# Nanobody variants against Glutaredoxin-1

Target, Glutaredoxin-1: MAQEFVTARIKGDKVVVFLKPLCPYCVMAKDVLSKYGFKSGHLEFIDITGRDDMSEIQDYLNKITGERTVPRVFIGKKCVGGGSDVKALDKSGKLEGMLKSIGSLQ

Starting nanobody, numbered sequentially rather than by an antibody scheme: QLQLVESGGGLVQAGGSMRLSCAASGTIFGYLMGWHRQAPGKQRELVAKIGFTWADYDDSVKGRFTISRDNTKNTVYLQMNSLKVEDTAVYYCAADLDYNLLGDYWGQGTQVTVSS

Backbone model:
């Protein structure tokens, strides 16, 4: 089920991004996050492209975050938004601190 | 299936320069691109990797090698300057959609030989 799929992947100590890997904003999110030195398994990109339940996954993401669009970026259990939001956090200097505070960086 | 073809390798004198190219059969947009090398009797090692807004290098090549990408031509380059005999290896291009450095697609490699 879409709810179980999403909730099973969100953890307090990792960054999880639900995405379609070739979507431009998804590429932005991958690019921004991947420059940081994450602990093994603490940064995860979840490709929903072509899944039979893709629409249900996006509907559930909309229910819990207010947005149906990808990427949906979770830092720990908190959704911080999409690709432009994570880029803005990086540009403002806040992103690294958030990543450290959840214990996700080496 | 993304196919990668390296070119530009050959024989060069120490202190010289060489530019490698990696042509992809389709879009490289969304991929982490990288150059790896394998010297005789050694394990394959990452030389350089490039996202869209950043590049990173092995310490042994920093300041001498530059990786770049042209997404409109689906091509990645490795400019190698101040070449050393220790840079002698087969150089491989790799593409990585998951940004995990395991390489989803690899080229066949191009030989670079640096003579003293």
């Amino acid at each position: 089920m879409a709810q179980e799929f999403v909730t099973a992947r969100i953890k307090g100590d990792k960054v999880v991004v639900f995405l379609k890997p070739l979507c431009p904003y998804c590429v932005m999110a991958k690019d921004v996050l991947s420059k940081y030195g994450f602990k093994s398994g603490h940064l995860e990109f979840i490709d929903i492209t072509g899944r039979d339940d893709m629409s249900e996954i996006q509907d559930y993401l909309n229910k819990i975050t207010g947005e149906r669009t990808v990427p949906r970026v979770f830092i720990g259990k908190k959704c911080v938004g999409g690709g432009s939001d994570v880029k803005a956090l990086d540009k403002s200097g806040k992103l690294e601190g958030m990543l450290k505070s959840i214990g996700s960086l080496q | 299936q993304l196919q990668l073809v390296e070119s530009g390798g050959g024989l060069v004198q120490a202190g010289g320069s060489m530019r490698l190219s990696c042509a992809a059969s389709g879009t490289i947009f969304g991929y982490l691109m990288g150059w790896h090398r394998q010297a005789p009797g050694k394990q394959r090692e990452l030389v350089a990797k490039i996202g869209f807004t950043w590049a990173d290098y092995d310490d042994s090549v920093k300041g001498r090698f530059t990786i770049s990408r042209d997404n409109t031509k689906n091509t990645v380059y490795l400019q190698m300057n101040s070449l050393k005999v220790e840079d002698t290896a087969v150089y491989y291009c790799a593409a990585d959609l998951d940004y995990n450095l395991l390489g989803d697609y690899w080229g066949q490699g191009t030989q670079v030989t640096v003579s003293s």

All structures and binding effects described here are predicted by computation, not measured.

## The CDR2 loop

Problem: In the starting binder, T53 of CDR2 sits against target D31. How does T53->A fare?

Solution: T53->A ranks about the same as the start. Threonine packs against target D31 and hydrogen-bonds to it through both backbone and side chain, whereas alanine keeps only the backbone bond. Binder Y99 gains a hydrogen bond and packing with D31, which may make up the difference. The starting design remains the current lead.

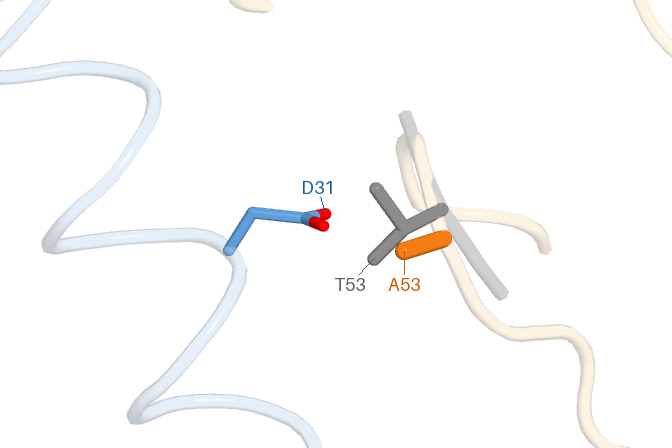
T53->A beside target D31, with the old side chain in gray, the new one in orange and the target in blue. These views use one predicted model apiece and draw its polar contacts as dashes; the description keeps to bonds found in a majority of the models.

Problem: What follows from the paired CDR2 swaps F52->Y/D56->K?

Solution: F52->Y/D56->K is favored by the calculation and becomes the current lead. Like phenylalanine, binder Y52 lies against target V27 and D31 and makes a backbone hydrogen bond to D31. Binder D56 has no lasting contact, but K56 packs against target K35 and hydrogen-bonds to its backbone. Lysine's longer reach is a plausible source of the gain, although this design cannot separate the two swaps.

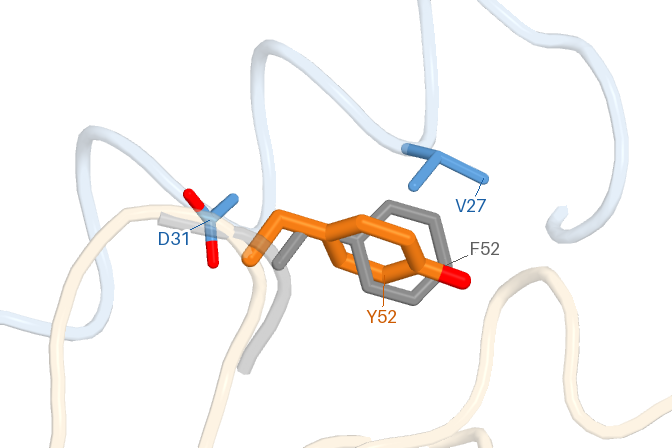
The F52->Y swap with target V27 and D31.

## Side chains of CDR3 and CDR2

Problem: L101->G removes a side chain from the binder's CDR3. How does this design compare with the current lead?

Solution: L101->G ranks better and is carried forward. Neither leucine nor glycine makes a stable contact with the target here, so direct contacts do not explain the result. Binder Y99 regains the packing against target F45 seen in the starting design, so glycine may help indirectly by letting the loop settle differently.

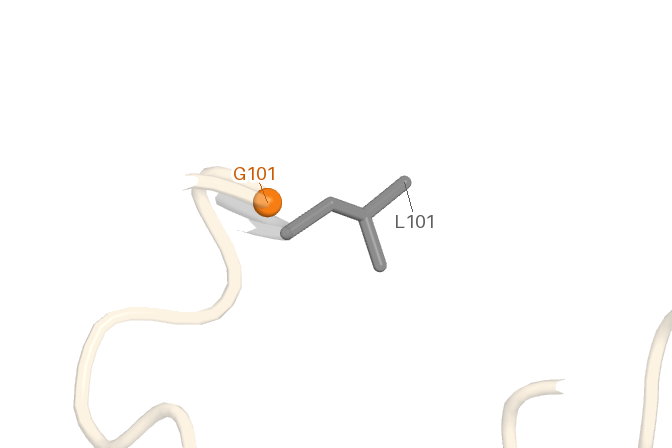
The L101->G swap, with no target residue near enough to be drawn.

Problem: Binder L97 in CDR3 lies next to a target loop. What does L97->H do?

Solution: L97->H ranks far worse than the current lead. Leucine rests against target P21 while its backbone hydrogen-bonds to target K30. With histidine, the calculation finds no reliable placement for the binder, so there are no new contacts to read. A polar ring is probably a poor substitute for an aliphatic side chain against proline's nonpolar surface.

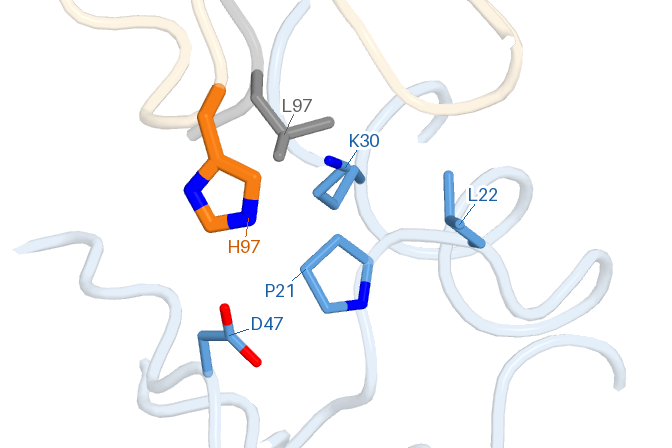
L97->H among target P21, L22, K30 and D47.

Problem: The current lead carries Y52, K56 and G101. How does T53->A fare in this setting?

Solution: T53->A leaves the ranking essentially unchanged, and the current lead keeps threonine. The side-chain hydrogen bond to target D31 disappears, the backbone bond stays, and binder Y99 again picks up a hydrogen bond to D31. The same result in two backgrounds suggests that the threonine hydroxyl is dispensable.

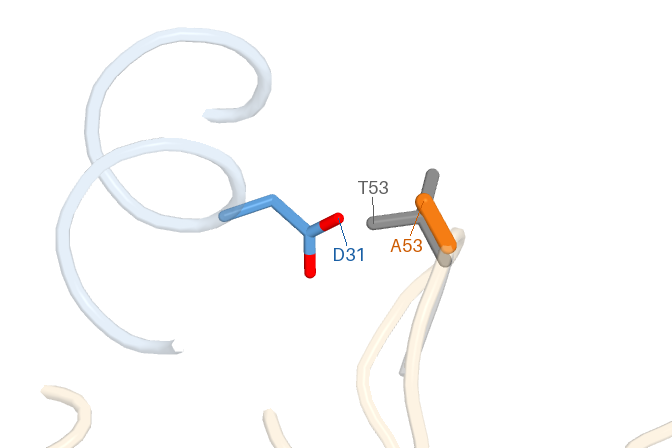
The T53->A swap next to target D31.

Problem: K56->T puts a short polar side chain into the binder's CDR2. Where does this design rank?

Solution: K56->T underperforms the current lead in silico. Lysine lies along target K35 and hydrogen-bonds to its backbone, while threonine makes no persistent contact. Aspartate also fails to engage from this position, which suggests that it takes a long side chain to bring a hydrogen-bond donor to the target backbone.

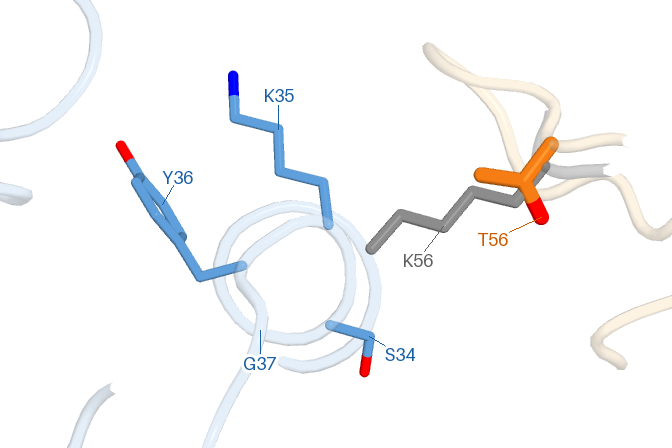
K56->T with target S34, K35, Y36 and G37.

Problem: What is the effect of L97->E, which places an acidic side chain in CDR3?

Solution: The calculation strongly disfavors L97->E. The current lead has leucine against target P21 and a backbone hydrogen bond to target K30, but the glutamate design yields no dependable model of the complex. Although the nearby lysine might seem to invite a negative charge, the likely cost of burying a carboxylate against proline appears to matter more.

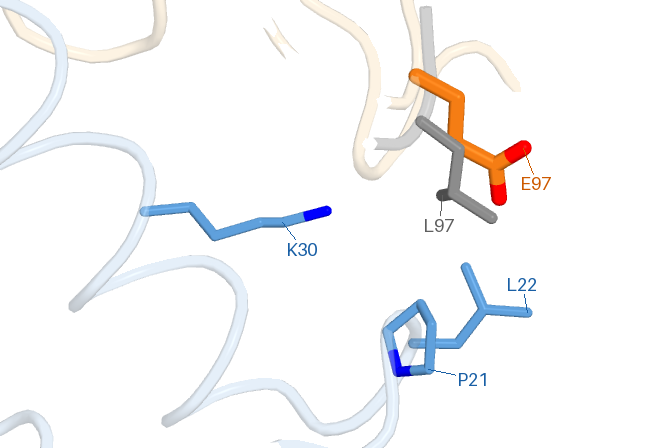
L97->E beside target P21, L22 and K30.

Problem: L97->F exchanges an aliphatic side chain for an aromatic one. How does it compare?

Solution: L97->F ranks far worse, so leucine stays. Phenylalanine keeps both the packing against target P21 and the backbone bond to target K30. Elsewhere, binder F29 gains contact with target L22, but binder Y99 loses its packing against target F45. The larger ring may push CDR3 out of position, implying that this site depends on leucine's shape as well as its hydrophobicity.

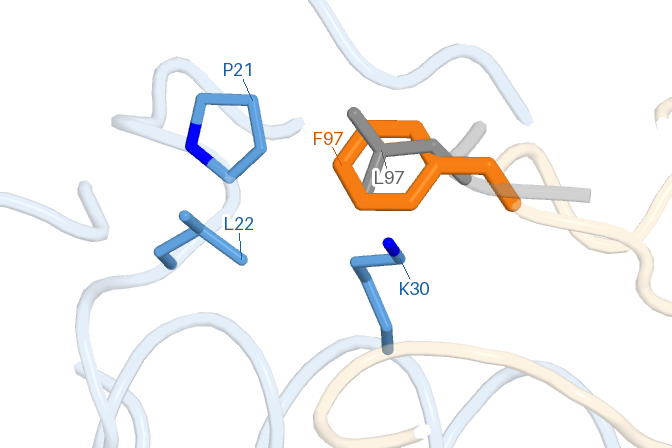
L97->F with target P21, L22 and K30.

Problem: Further along the binder's CDR3, what does Y99->Q do?

Solution: Y99->Q underperforms the current lead by a wide margin in silico. Tyrosine spans K30 and S34 on a target helix and F45 on a target strand. With glutamine, the binder cannot be placed with confidence. Glutamine can still form hydrogen bonds, but it presumably lacks the broad, flat surface needed to cover this patch.

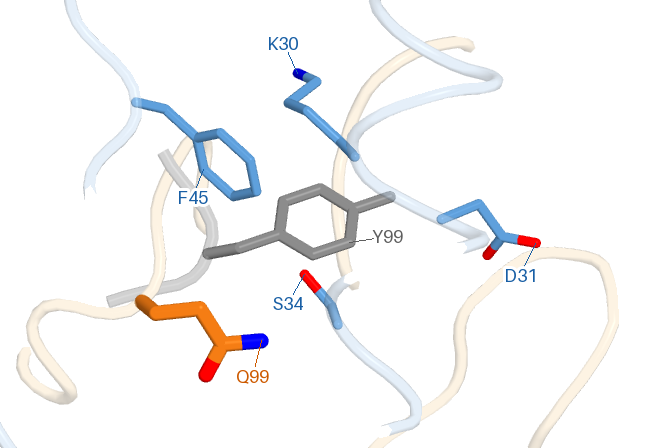
Y99->Q laid onto the earlier design's pose, with target K30, D31, S34 and F45.

## CDR1 and CDR3 around the target's P21 loop

Problem: Binder F29 lies in CDR1. How does F29->P rank?

Solution: F29->P is strongly disfavored by the calculation. The phenylalanine ring covers target P24 and V27, a nonpolar spot on the helix, while the proline design has no trustworthy bound arrangement. Proline both removes the aromatic surface and restricts the backbone, and either effect could contribute.

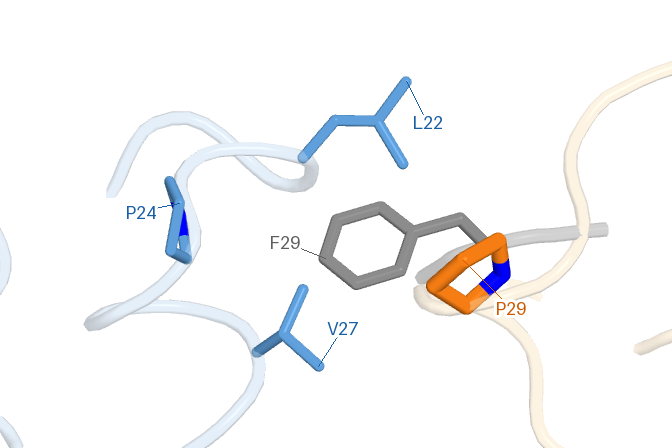
F29->P near target L22, P24 and V27.

Problem: G30->I adds a side chain at the next CDR1 position. What is the outcome?

Solution: G30->I ranks far worse than the current lead. Binder G30 hydrogen-bonds to target K30 through its backbone, and with isoleucine no convincing complex emerges. A side chain that branches right beside the backbone may interfere with the close approach or the loop shape that this bond requires.

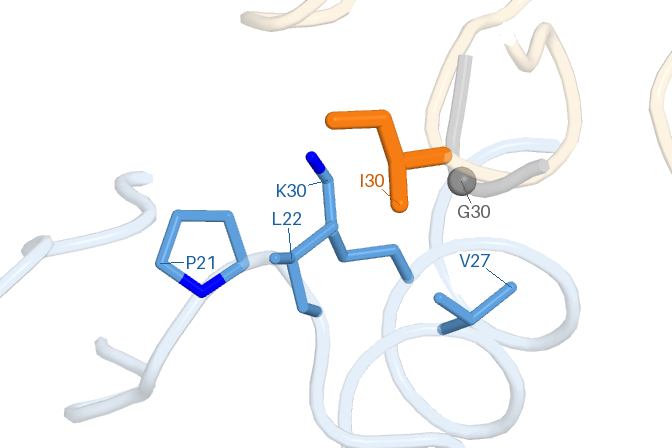
G30->I among target P21, L22, V27 and K30.

Problem: Binder D98 sits between L97 and Y99 in CDR3. What happens with D98->I?

Solution: D98->I ranks far better, and this design becomes the current lead. Aspartate only grazes target F45, and isoleucine only brushes target P21, F45 and D47. Farther away, binder T53 gains packing against target D31, and binder K56 adds hydrogen bonds to the backbone of target S34 and Y36. The light local contacts hardly explain so large a gain. Removing a negative charge near target D47 may relieve repulsion and let the whole binder seat more closely.

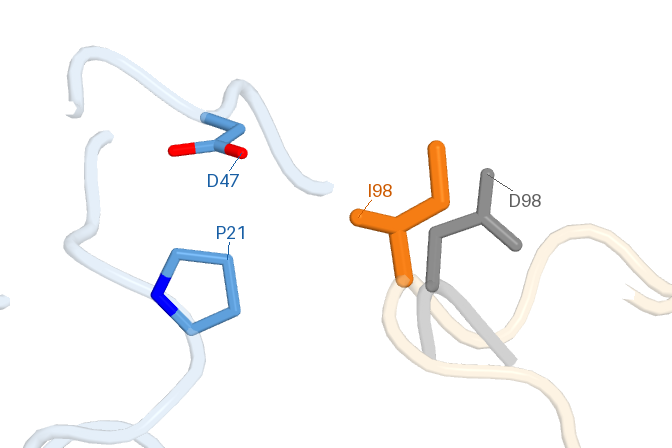
D98->I with target P21 and D47.

Problem: With I98 in place, how does the CDR1 swap G30->Y fare?

Solution: G30->Y is disfavored by the calculation. Tyrosine packs against target L22 and V27, but glycine's backbone bond to target K30 is gone. Binder Y52 also loses packing with target D31, as does binder L97 with target L22, while binder I98 gains it with target D47. The added contacts apparently do not repay those disturbed.

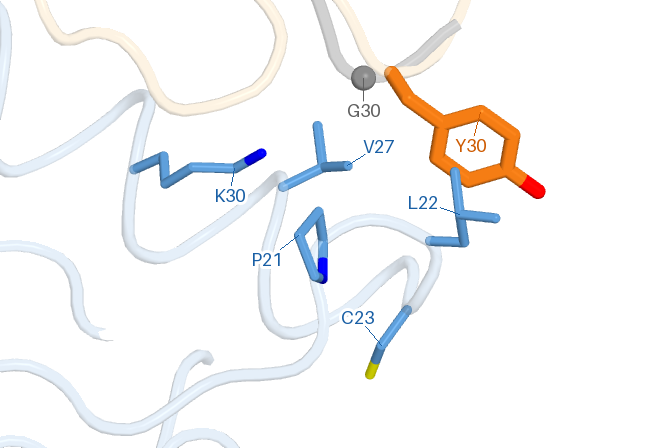
G30->Y among target P21, L22, C23, V27 and K30.

## CDR2 and CDR1 along the target helix

Problem: Binder W54 in CDR2 faces the target helix. What does W54->T do?

Solution: W54->T greatly underperforms the current lead in silico. Tryptophan lies across target D31, S34 and K35 and hydrogen-bonds to both the side chain and backbone of D31. Threonine manages only packing against K35 and a bond from its own backbone to D31. Binder T53 also loses its packing with D31, and binder K56 its bonds to target S34 and Y36, suggesting that the large ring helps position its neighbors.

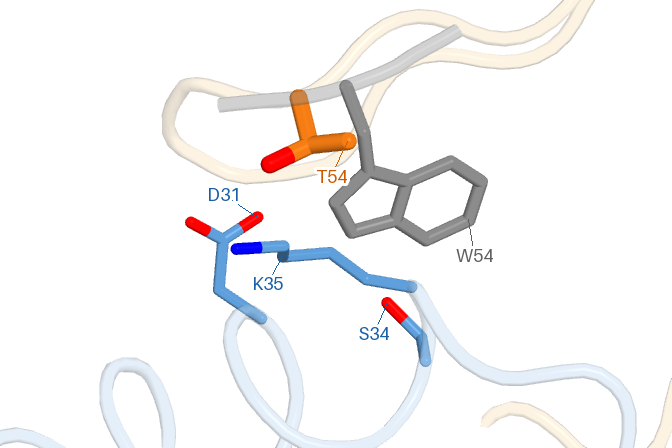
W54->T beside target D31, S34 and K35.

Problem: W54->R offers a long, positively charged side chain near target D31. How does it rank?

Solution: W54->R ranks far worse, and tryptophan stays. In place of tryptophan's packing and hydrogen bonds along the helix, the calculation gives no reliable complex. Arginine could in principle pair with target D31, but it would also sit near the positive target K35. Together with the threonine design, this points to a need for the rigid indole, which combines a broad face with a hydrogen-bond donor.

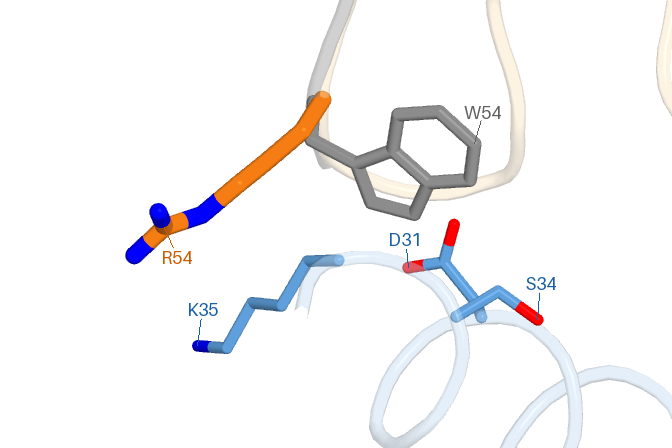
W54->R laid onto the earlier design's pose, with target D31, S34 and K35.

Problem: G30->N/G51->A replaces a glycine in each of CDR1 and CDR2. What is the result?

Solution: The calculation heavily disfavors G30->N/G51->A. Binder N30 keeps the backbone bond to target K30 and adds packing against target L22, while binder A51, like glycine, only skims target D31. The losses lie elsewhere: binder F29 leaves target P24, binder Y52 leaves target V27, and binder K56 loses its bond to the backbone of target S34. The added side chains may shift the loops, but neither swap can be blamed alone.

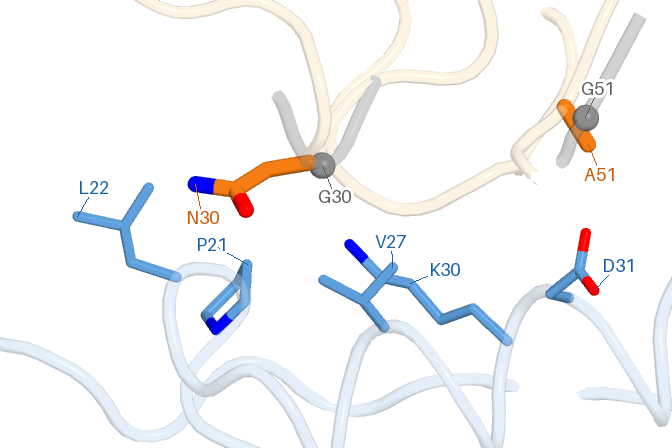
G30->N/G51->A with target P21, L22, V27, K30 and D31.

Problem: How does F29->S, a small polar substitution in CDR1, compare with the current lead?

Solution: F29->S ranks worse and is not kept. Phenylalanine's packing against target P24 and V27 gives way to a glancing contact between serine and target L22. Binder I98 gains packing against target F45 and D47, but this apparently does not make up for uncovering the nonpolar spot.

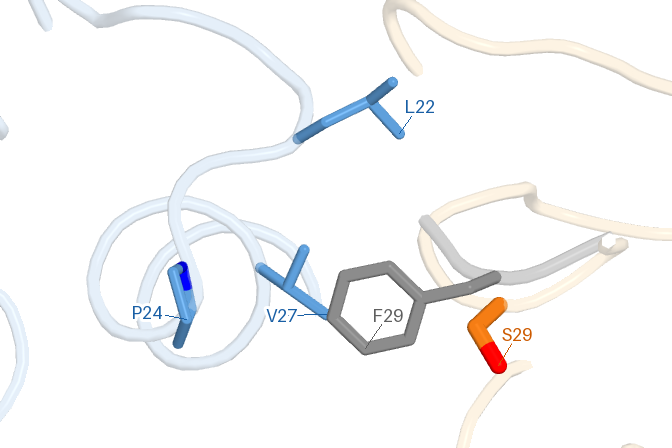
F29->S near target L22, P24 and V27.

## The whole interface

The best design overall carries F52->Y/D56->K/D98->I/L101->G. It ranks far better than the start, and its interface is predicted with confidence.

Its sequence: QLQLVESGGGLVQAGGSMRLSCAASGTIFGYLMGWHRQAPGKQRELVAKIGYTWAKYDDSVKGRFTISRDNTKNTVYLQMNSLKVEDTAVYYCAADLIYNGLGDYWGQGTQVTVSS

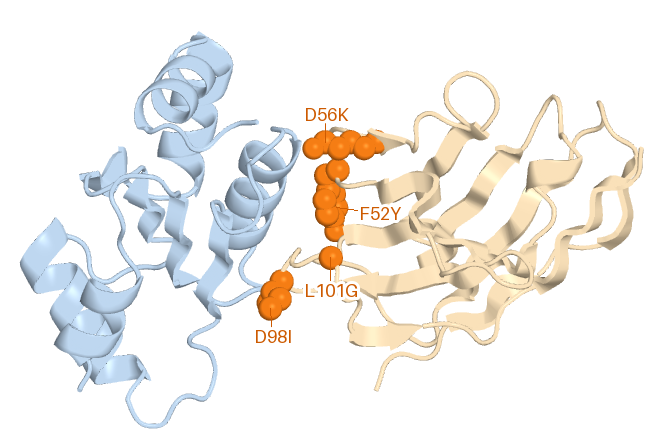
The whole final complex, with the target in pale blue, the binder in pale orange and the side chains that differ from the start as orange spheres.

The predictions favor a binder that covers the target's helical surface from P24 to K35 and reaches the neighboring P21, L22 and F45. Much of that coverage comes from binder F29 against target P24 and V27, binder W54 against target D31, S34 and K35, and binder Y99 against target K30, S34 and F45. Each of these aromatic residues outranks every replacement tried. At binder position 97, leucine is strongly preferred over histidine, glutamate and even phenylalanine.

Around this core, the calculation favors glycine at binder position 30, with its backbone bond to target K30, and a long donor such as lysine at 56 to reach the target backbone from S34 to Y36. It also prefers isoleucine to aspartate at 98 and glycine to leucine at 101, although these positions touch the target lightly or not at all. Binder positions 52 and 53 hold target D31 through backbone bonds, with phenylalanine and tyrosine making the same contacts at 52 and alanine tolerated at 53.

For predicted binding, the changes to avoid are removing the aromatic rings at binder positions 29, 54 and 99, altering the shape or polarity of L97, shortening K56, placing an acid at 97 or 98, and adding a side chain at 30, even one that makes new contacts of its own.